A leucine at the very end of the target sequence lies in a strand, with a lysine-rich helix forming another part of the same binding site. The target is an isochorismatase family protein from Hungatella, possibly just one domain of it, and the binder is an antibody Fv. All structures here are modeled, so read every effect on binding as a prediction, not a measurement.

Target sequence: MIRRICCAFSDPGLLELLHQHSVTEIEIIGTDGCCCVASSAVDACKSGFHVTLPCEFIGVRNMAKFKERKKKLAEDGITIL

Starting design: VH: QVQLQESGPGLVAPSQSLSITCTVSGFSLRHDIVNWVRQPPGKGLEWLGMILSERYIRYNSALKSRLSISKDNSKSQVFLKMNSLHTDDTARYYCARGDDKGLGYWGQGTTVTVSS VL: DIVLTQSPASLSASVGETVTITCRASGNDIVNLAWYQQKQGKSPQLLVYYYDDLADGVPSRFSGSGSGTQYSLKINSLQPDDFGSYYCQHTSGPYTFGGGTKLEIK

Here is the predicted structure of the unmutated complex.
Amino acid sequence: MIRRICCAFSDPGLLELLHQHSVTEIEIIGTDGCCCVASSAVDACKSGFHVTLPCEFIGVRNMAKFKERKKKLAEDGITIL
Amino acid sequence: QVQLQESGPGLVAPSQSLSITCTVSGFSLRHDIVNWVRQPPGKGLEWLGMILSERYIRYNSALKSRLSISKDNSKSQVFLKMNSLHTDDTARYYCARGDDKGLGYWGQGTTVTVSS
Amino acid sequence: DIVLTQSPASLSASVGETVTITCRASGNDIVNLAWYQQKQGKSPQLLVYYYDDLADGVPSRFSGSGSGTQYSLKINSLQPDDFGSYYCQHTSGPYTFGGGTKLEIK
């Protein structure tokens, strides 16, 4: 099952709740791609979810930093669109 | 070794539907993205759409009402369907693997001619 | 939707010259821009991603640059194999291609 979540929520209980509902894949959106979005993506990936980041729905203040951050996120197995 | 190959009908009449199959090897479709791109003779490239999963499909907004993209992971195939064909839909049709970096792997394309 | 305007539409140059092709985006803050080369009768090949990163195997005489809405592909010391068509593409929805630039031998 796939769910879209907004990265503004860093509640550790959310990932557990998603597991309890048999969610295996997460799409993360929001602002900022280098901060909240990136950390939420890493946390979800470490928790066993397959993570997708749709750049179209992700806001960033620094695009050059974001492209470098995306390279590292992709190395962790995160799908970036 | 990543490979993609398109297979299509060649010649199709106007108002009919186009169906093209992209067969892939060297990677799994489960978490990889396949795009469709076309090129009319002597003209530029036009992105048609992409598929990641059954619930994650994007289309060119100008063509969305006529396009359908699907896939079969077990057969390593991606499908493009386009309805209500016009002669303007005559083009070489490509499938390509890629993500937000762009389309790194392309098929050789298949030519579709829409003509009476 | 986003519109990518490439210029020039066509360009003639000699082997050994340096050329620059541009891509202007309608809108702001585009970073996900790719460049492709297409030789006649062949499939396109990715040259540059994220506006200035070279794809694997691409010679260093190719370089990308840009910011905001203005992007460029520069080809130093043109080789015979460089003649063909060049396209830019926005690669993070919408995935629009530019209109292309045909680079011809003078």

Numbering is sequential along each chain. Initially, heavy-chain I33, M50, Y56 and D100 surround that leucine, target L81, while the second light-chain loop faces target K67, K70 and K71.

## Round 1

The light chain takes V to F at position 31 and S to M at position 92, for a large predicted loss. V31 rests against target M63, and S92 grazes target C55, E56 and L81. The variant cannot be placed reliably, so neither larger side chain can be singled out. The starting design stays.

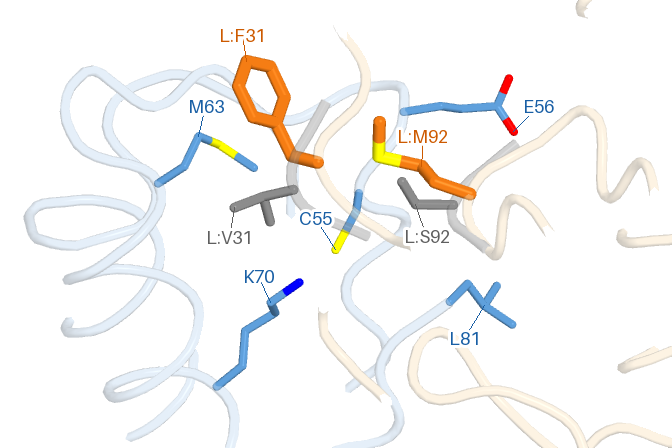
Light-chain V to F at position 31 and S to M at position 92 near target M63, C55 and E56, with old side chains gray, new ones orange and target residues blue. Here and below, any dashes link polar atoms that lie close in one sampled model; the text goes by what most predictions agree on, which may be fewer bonds.

## Round 2

Light-chain V to W at position 31 and N to D at position 32 are predicted to improve binding. The broad indole keeps target M63 and also reaches V60. Aspartate turns a hydrogen bond with target K70 into a salt bridge, and heavy-chain H31 gains a hydrogen bond to target H50. Wider nonpolar contact and charge pairing may both contribute. This becomes the best design so far.

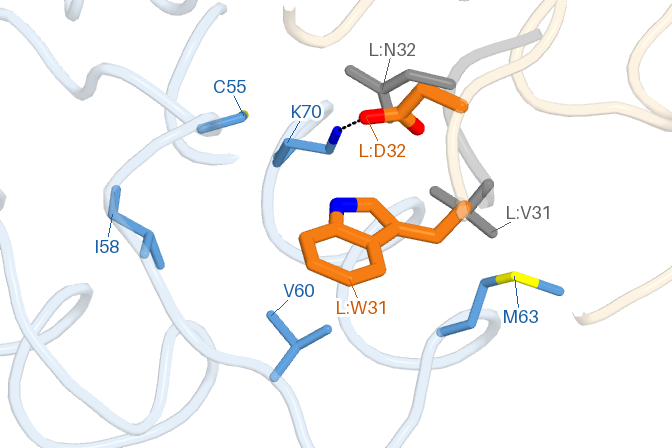
Light-chain V to W at position 31 and N to D at position 32, with target V60, M63 and K70.

## Round 3

Heavy-chain I to S at position 33 and light-chain D to F at position 52 are expected to hurt greatly. I33 lies against target T79 and L81, while D52 pairs with target K67. No dependable pose emerges, but serine offers little nonpolar surface and phenylalanine cannot balance a lysine's charge. Both are dropped.

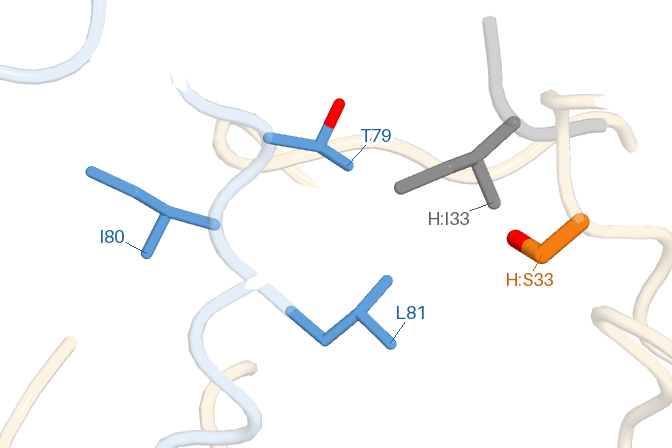
Heavy-chain I to S at position 33, beside target T79, I80 and L81.

## Round 4

With light-chain Y to F at position 50 and Y to T at position 95, predicted binding is sharply reduced. Y50 lies across target K67, K70 and K71, whereas Y95 only brushes target L81. The variant's placement is uncertain, leaving open whether the missing hydroxyl or the missing ring matters. Neither change is kept.

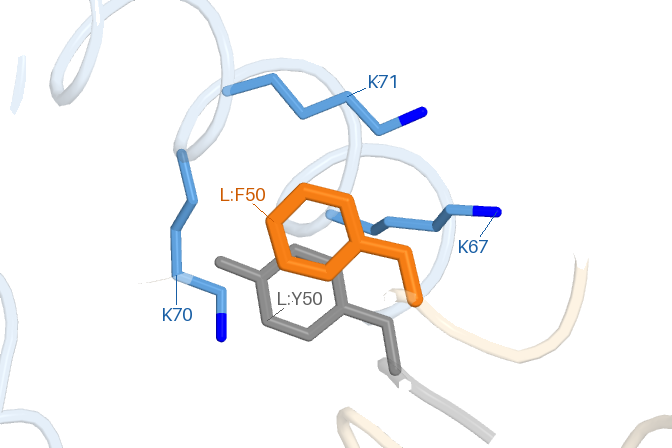
Light-chain Y to F at position 50, facing target K67, K70 and K71.

## Round 5

Heavy-chain H to S at position 31 and Y to F at position 56 bring a predicted loss. The short serine gives up histidine's hydrogen bond and packing with target H50. Phenylalanine still touches target E27 but cannot hydrogen-bond to it, and loses target T52 and L81. Either retreat could explain the result, and the pair is discarded.

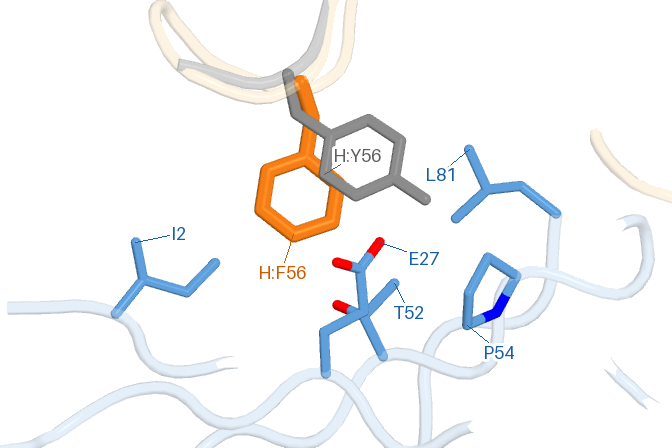
Heavy-chain Y to F at position 56, among target E27, T52 and L81.

## Round 6

The heavy chain receives S to N at position 53 and D to E at position 99, and is much less likely to bind, by the model. Asparagine makes fuller contact with target I2, while glutamate, like aspartate, hardly reaches target I80. Heavy-chain Y56 leaves target E27 and T52 for P54, so a disturbed loop may outweigh the added contact. The round 2 design stands.

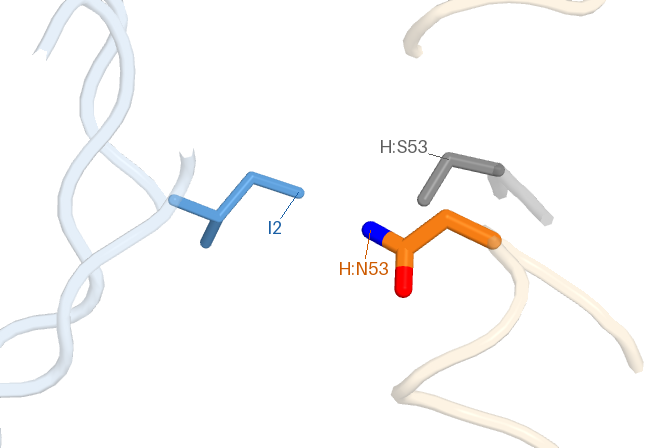
Heavy-chain S to N at position 53, next to target I2.

## Round 7

Light-chain D to Q at position 52 and S to L at position 92 are predicted to impair binding severely. D52 forms a salt bridge with target K67, and S92 now touches target C55 and hydrogen-bonds to E56, backbone to backbone. Without a credible new pose, lost charge and crowding by leucine remain guesses. Both are set aside.

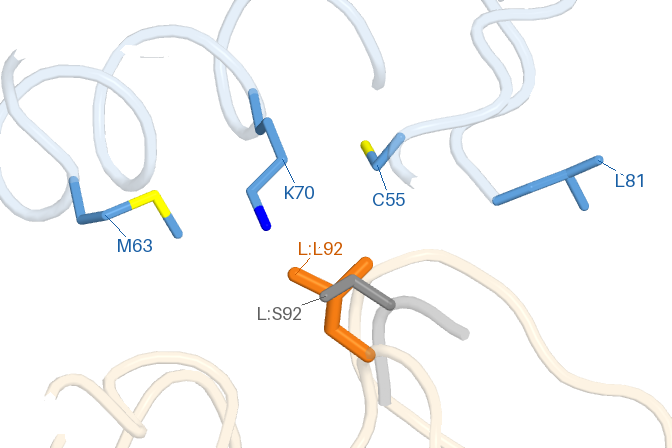
Light-chain S to L at position 92, near target C55 and L81.

## Round 8

Heavy-chain H to R at position 31 and light-chain Y to R at position 95 leave predicted binding about unchanged. R31 retains target H50 and adds a salt bridge with E25, while R95 remains marginal to target L81. Heavy-chain D100, however, loses its backbone hydrogen bond to target I80 and its contact with L81. These effects may cancel, and the variant is not adopted.

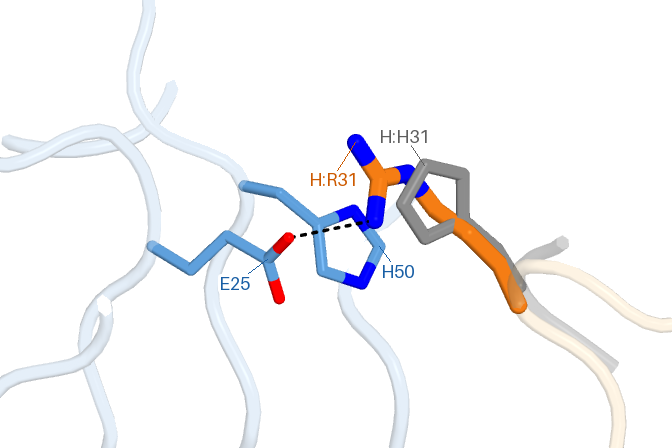
Heavy-chain H to R at position 31, with target E25 and H50.

## Round 9

Heavy-chain L to V at position 52 and D to H at position 100 are expected to help. Valine meets target L81 where leucine met T79. Histidine gives up aspartate's salt bridge to target K70, backbone bond to I80 and contact with L81, instead nestling against K71, A74 and I80. A ring spanning helix and strand may repay those losses, though valine could also contribute. This is now the best design so far.

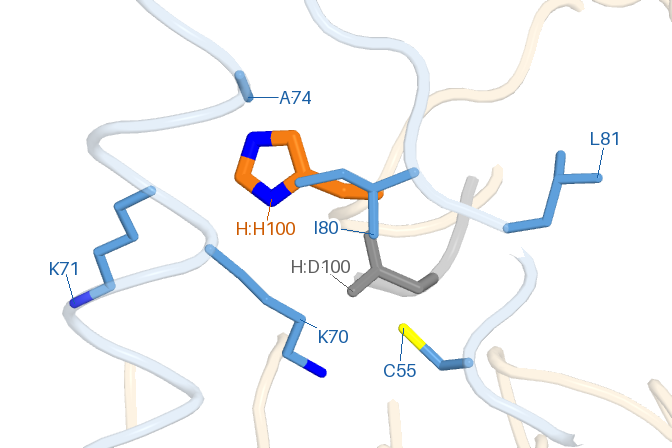
Heavy-chain D to H at position 100, among target K70, K71, A74 and I80.

## Round 10

A large predicted loss follows heavy-chain V to I at position 34 and G to D at position 104. Neither position contacts the target steadily, before or after. Heavy-chain H100 slips off target K71 and A74, suggesting an indirect effect on loop shape, perhaps from replacing the flexible glycine. Neither substitution is retained.

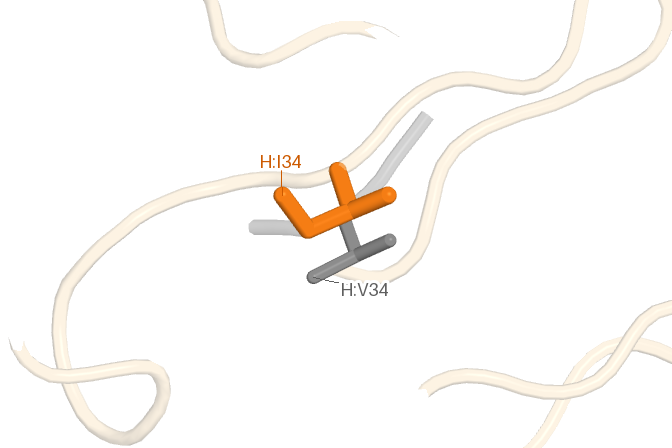
Heavy-chain V to I at position 34, with no target residue close enough to draw.

## Round 11

Light-chain Y to L at position 49 and D to T at position 52 greatly reduce predicted binding. Leucine loses tyrosine's faint contact with target K71, and threonine offers target K67 a hydrogen bond in place of a salt bridge. Heavy-chain H100 also leaves target K71 and A74 for K70 and the I80 backbone. The hold on the helix appears poorer, and the round 9 design remains.

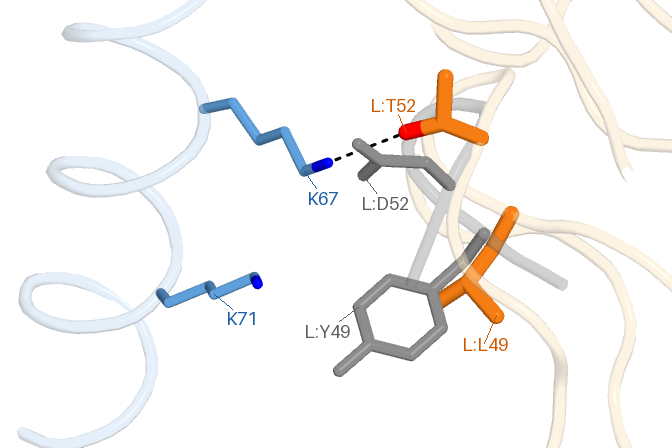
Light-chain Y to L at position 49 and D to T at position 52, with target K67 and K71.

## Round 12

Heavy-chain D to N at position 99 and light-chain Y to F at position 51 are expected to hurt substantially. D99 only skims target I80, and Y51 leans on target K67. The variant has no trustworthy pose, and the old contacts do not explain why such conservative changes cost so much. Both are rejected.

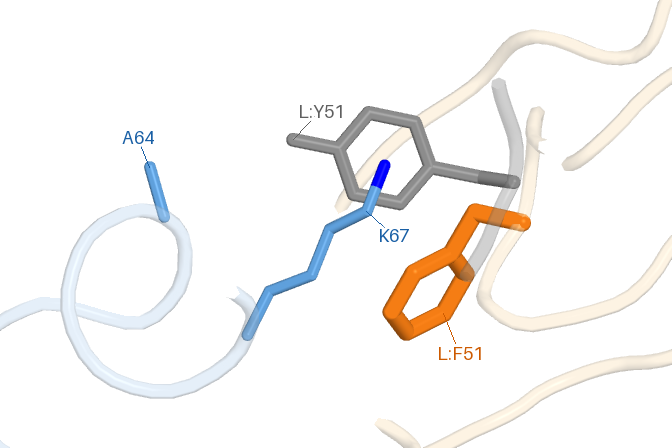
Light-chain Y to F at position 51, near target A64 and K67.

## Round 13

Heavy-chain H to I at position 31 and V to D at position 52 make binding far less likely, by the model. H31 now has little contact with target H50, but V52 sits against target L81. No reliable pose is found, though a carboxylate beside that leucine is a plausible liability. The pair goes no further.

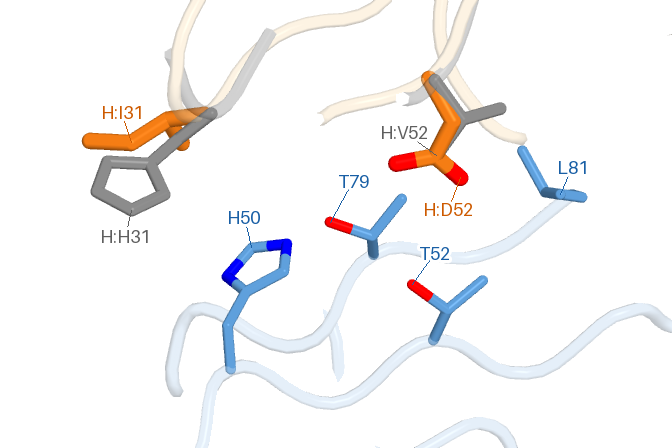
Heavy-chain H to I at position 31 and V to D at position 52, overlaid on the earlier design's pose near target H50, T79 and L81.

## Round 14

For heavy-chain Y to K at position 56 and H to W at position 100, the predicted loss is large. Lysine forms a salt bridge with target E27 but abandons I2 and L81 and approaches the similarly charged R4. Tryptophan keeps histidine's partners and adds target K70. Repulsion and lost nonpolar contact seem the likelier causes, although tryptophan is not tested alone. Neither is carried forward.

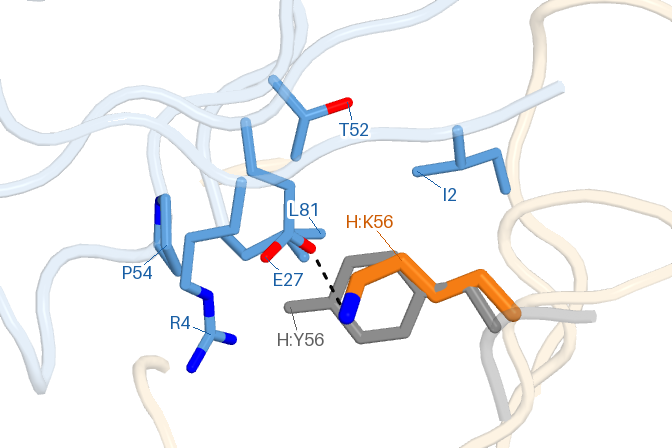
Heavy-chain Y to K at position 56, with target I2, R4, E27 and L81.

## Round 15

Heavy-chain S to N at position 53 and light-chain Y to H at position 51 are predicted to impair binding. Serine grazes target E25, whereas asparagine settles against I2, and heavy-chain Y56 loses its hydrogen bond to target E27, as in round 6. The smaller histidine also nearly loses target K67, which may add to the cost. The best design so far is unchanged.

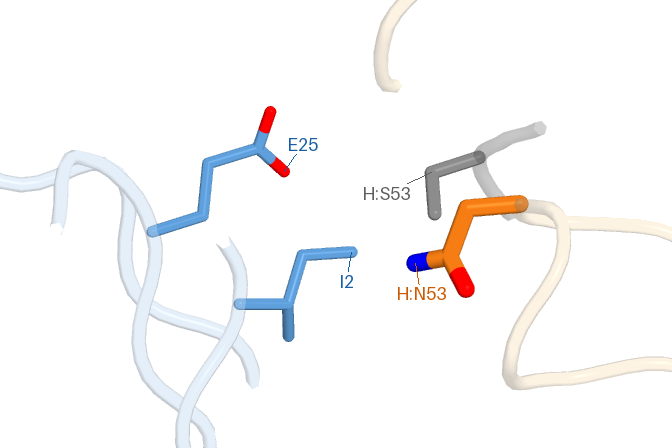
Heavy-chain S to N at position 53, beside target I2 and E25.

## Round 16

Predicted binding falls steeply with heavy-chain I to Y at position 33 and light-chain Y to W at position 49. Y33 firms up light contacts with target T79 and L81 and hydrogen-bonds to the I80 backbone, while W49 presses more closely on target K71. Heavy-chain H100 loses K71, perhaps displaced by the added bulk, but the contacts explain the result poorly. Both are dropped.

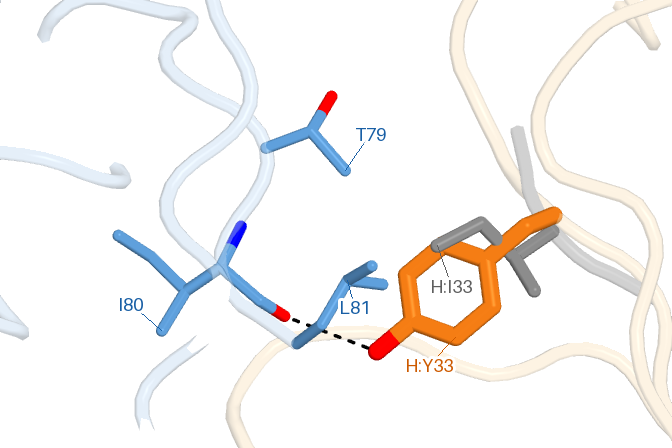
Heavy-chain I to Y at position 33, against target T79, I80 and L81.

## Round 17

Heavy-chain R to N at position 58 and light-chain Y to S at position 95 give a large predicted loss. R58 forms a salt bridge with target E56, which neutral asparagine cannot do, and Y95 lies at the fringe of target L81. The variant's pose is unresolved, so either change could be responsible. The round 9 design holds.

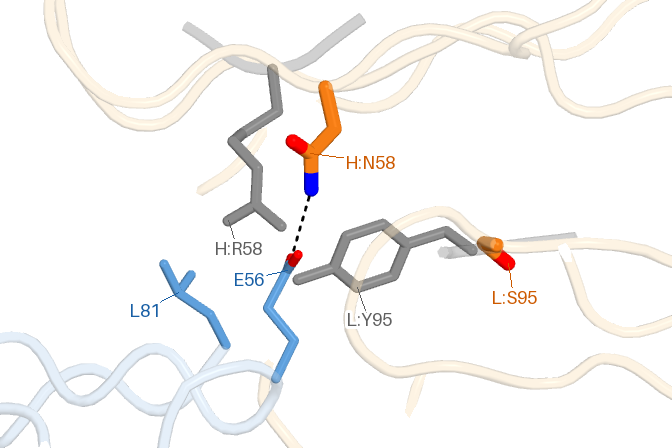
Heavy-chain R to N at position 58 and light-chain Y to S at position 95, with target E56 and L81.

## Round 18

Light-chain S to V at position 92 and P to I at position 94 bring a predicted gain. Valine turns serine's glancing contacts with target C55 and E56 into close packing, perhaps fitting where the longer methionine and leucine do not. Position 94 stays clear of the target but could affect loop shape. Heavy-chain I33 closes on target L81, and heavy-chain Y56 switches its hydrogen bond from target E27 to E56. Both substitutions are kept.

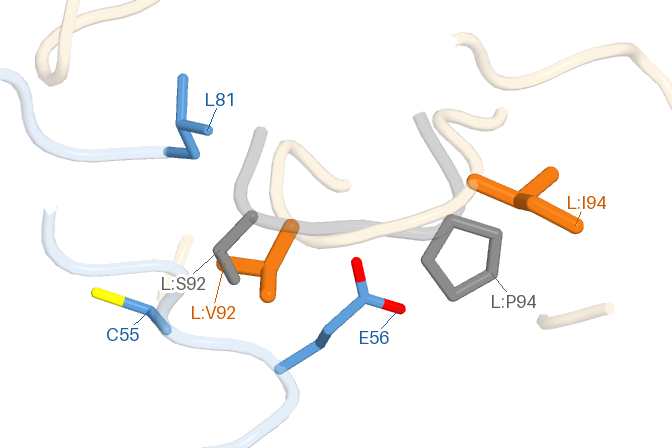
Light-chain S to V at position 92 and P to I at position 94, near target C55, E56 and L81.

## What the predictions favor

The round 18 design is the best overall, with a confidently modeled interface and a large predicted gain over the start. It carries light-chain W31, D32, V92 and I94, and heavy-chain V52 and H100.

Final design: VH: QVQLQESGPGLVAPSQSLSITCTVSGFSLRHDIVNWVRQPPGKGLEWLGMIVSERYIRYNSALKSRLSISKDNSKSQVFLKMNSLHTDDTARYYCARGDHKGLGYWGQGTTVTVSS VL: DIVLTQSPASLSASVGETVTITCRASGNDIWDLAWYQQKQGKSPQLLVYYYDDLADGVPSRFSGSGSGTQYSLKINSLQPDDFGSYYCQHTVGIYTFGGGTKLEIK

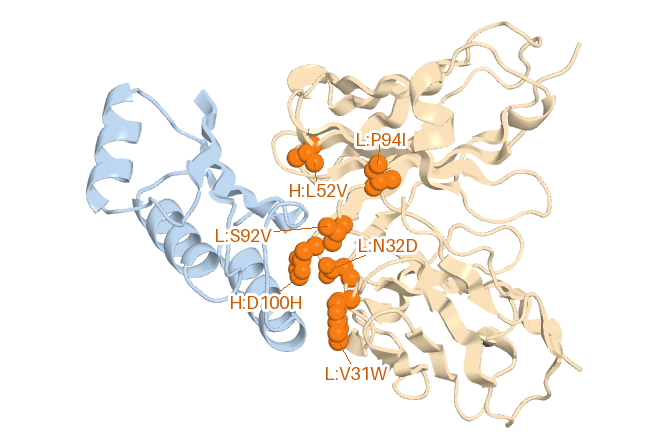
The final complex, with the target pale blue, the binder pale orange and side chains that differ from the start as orange spheres.

Because substitutions come in pairs, individual preferences are inferences. Along the target helix, the predictions favor carboxylates at light-chain positions 32, 52 and 53 to meet K70, K67 and K71, with tyrosines at 49 to 51 against the lysines. Light-chain W31 covers target M63, and heavy-chain H100 links target K71 and A74 to I80.

Around target L81, they favor compact nonpolar residues at heavy-chain positions 33 and 52, plus Y56, which offers both a ring and a hydroxyl. Target E56 pairs with heavy-chain R58 and, with C55, suits a short branched residue at light-chain position 92. Heavy-chain position 31 accommodates histidine or arginine near target E25 and H50.

The predictions argue against removing the charge at light-chain position 52, lengthening position 92 beyond valine, or replacing light-chain Y50 or Y51. In the heavy chain, they disfavor asparagine at 53, aspartate at 52 beside target L81, and lysine at 56 near target R4. Even positions with little direct contact, such as heavy-chain D99 and G104, appear risky to change.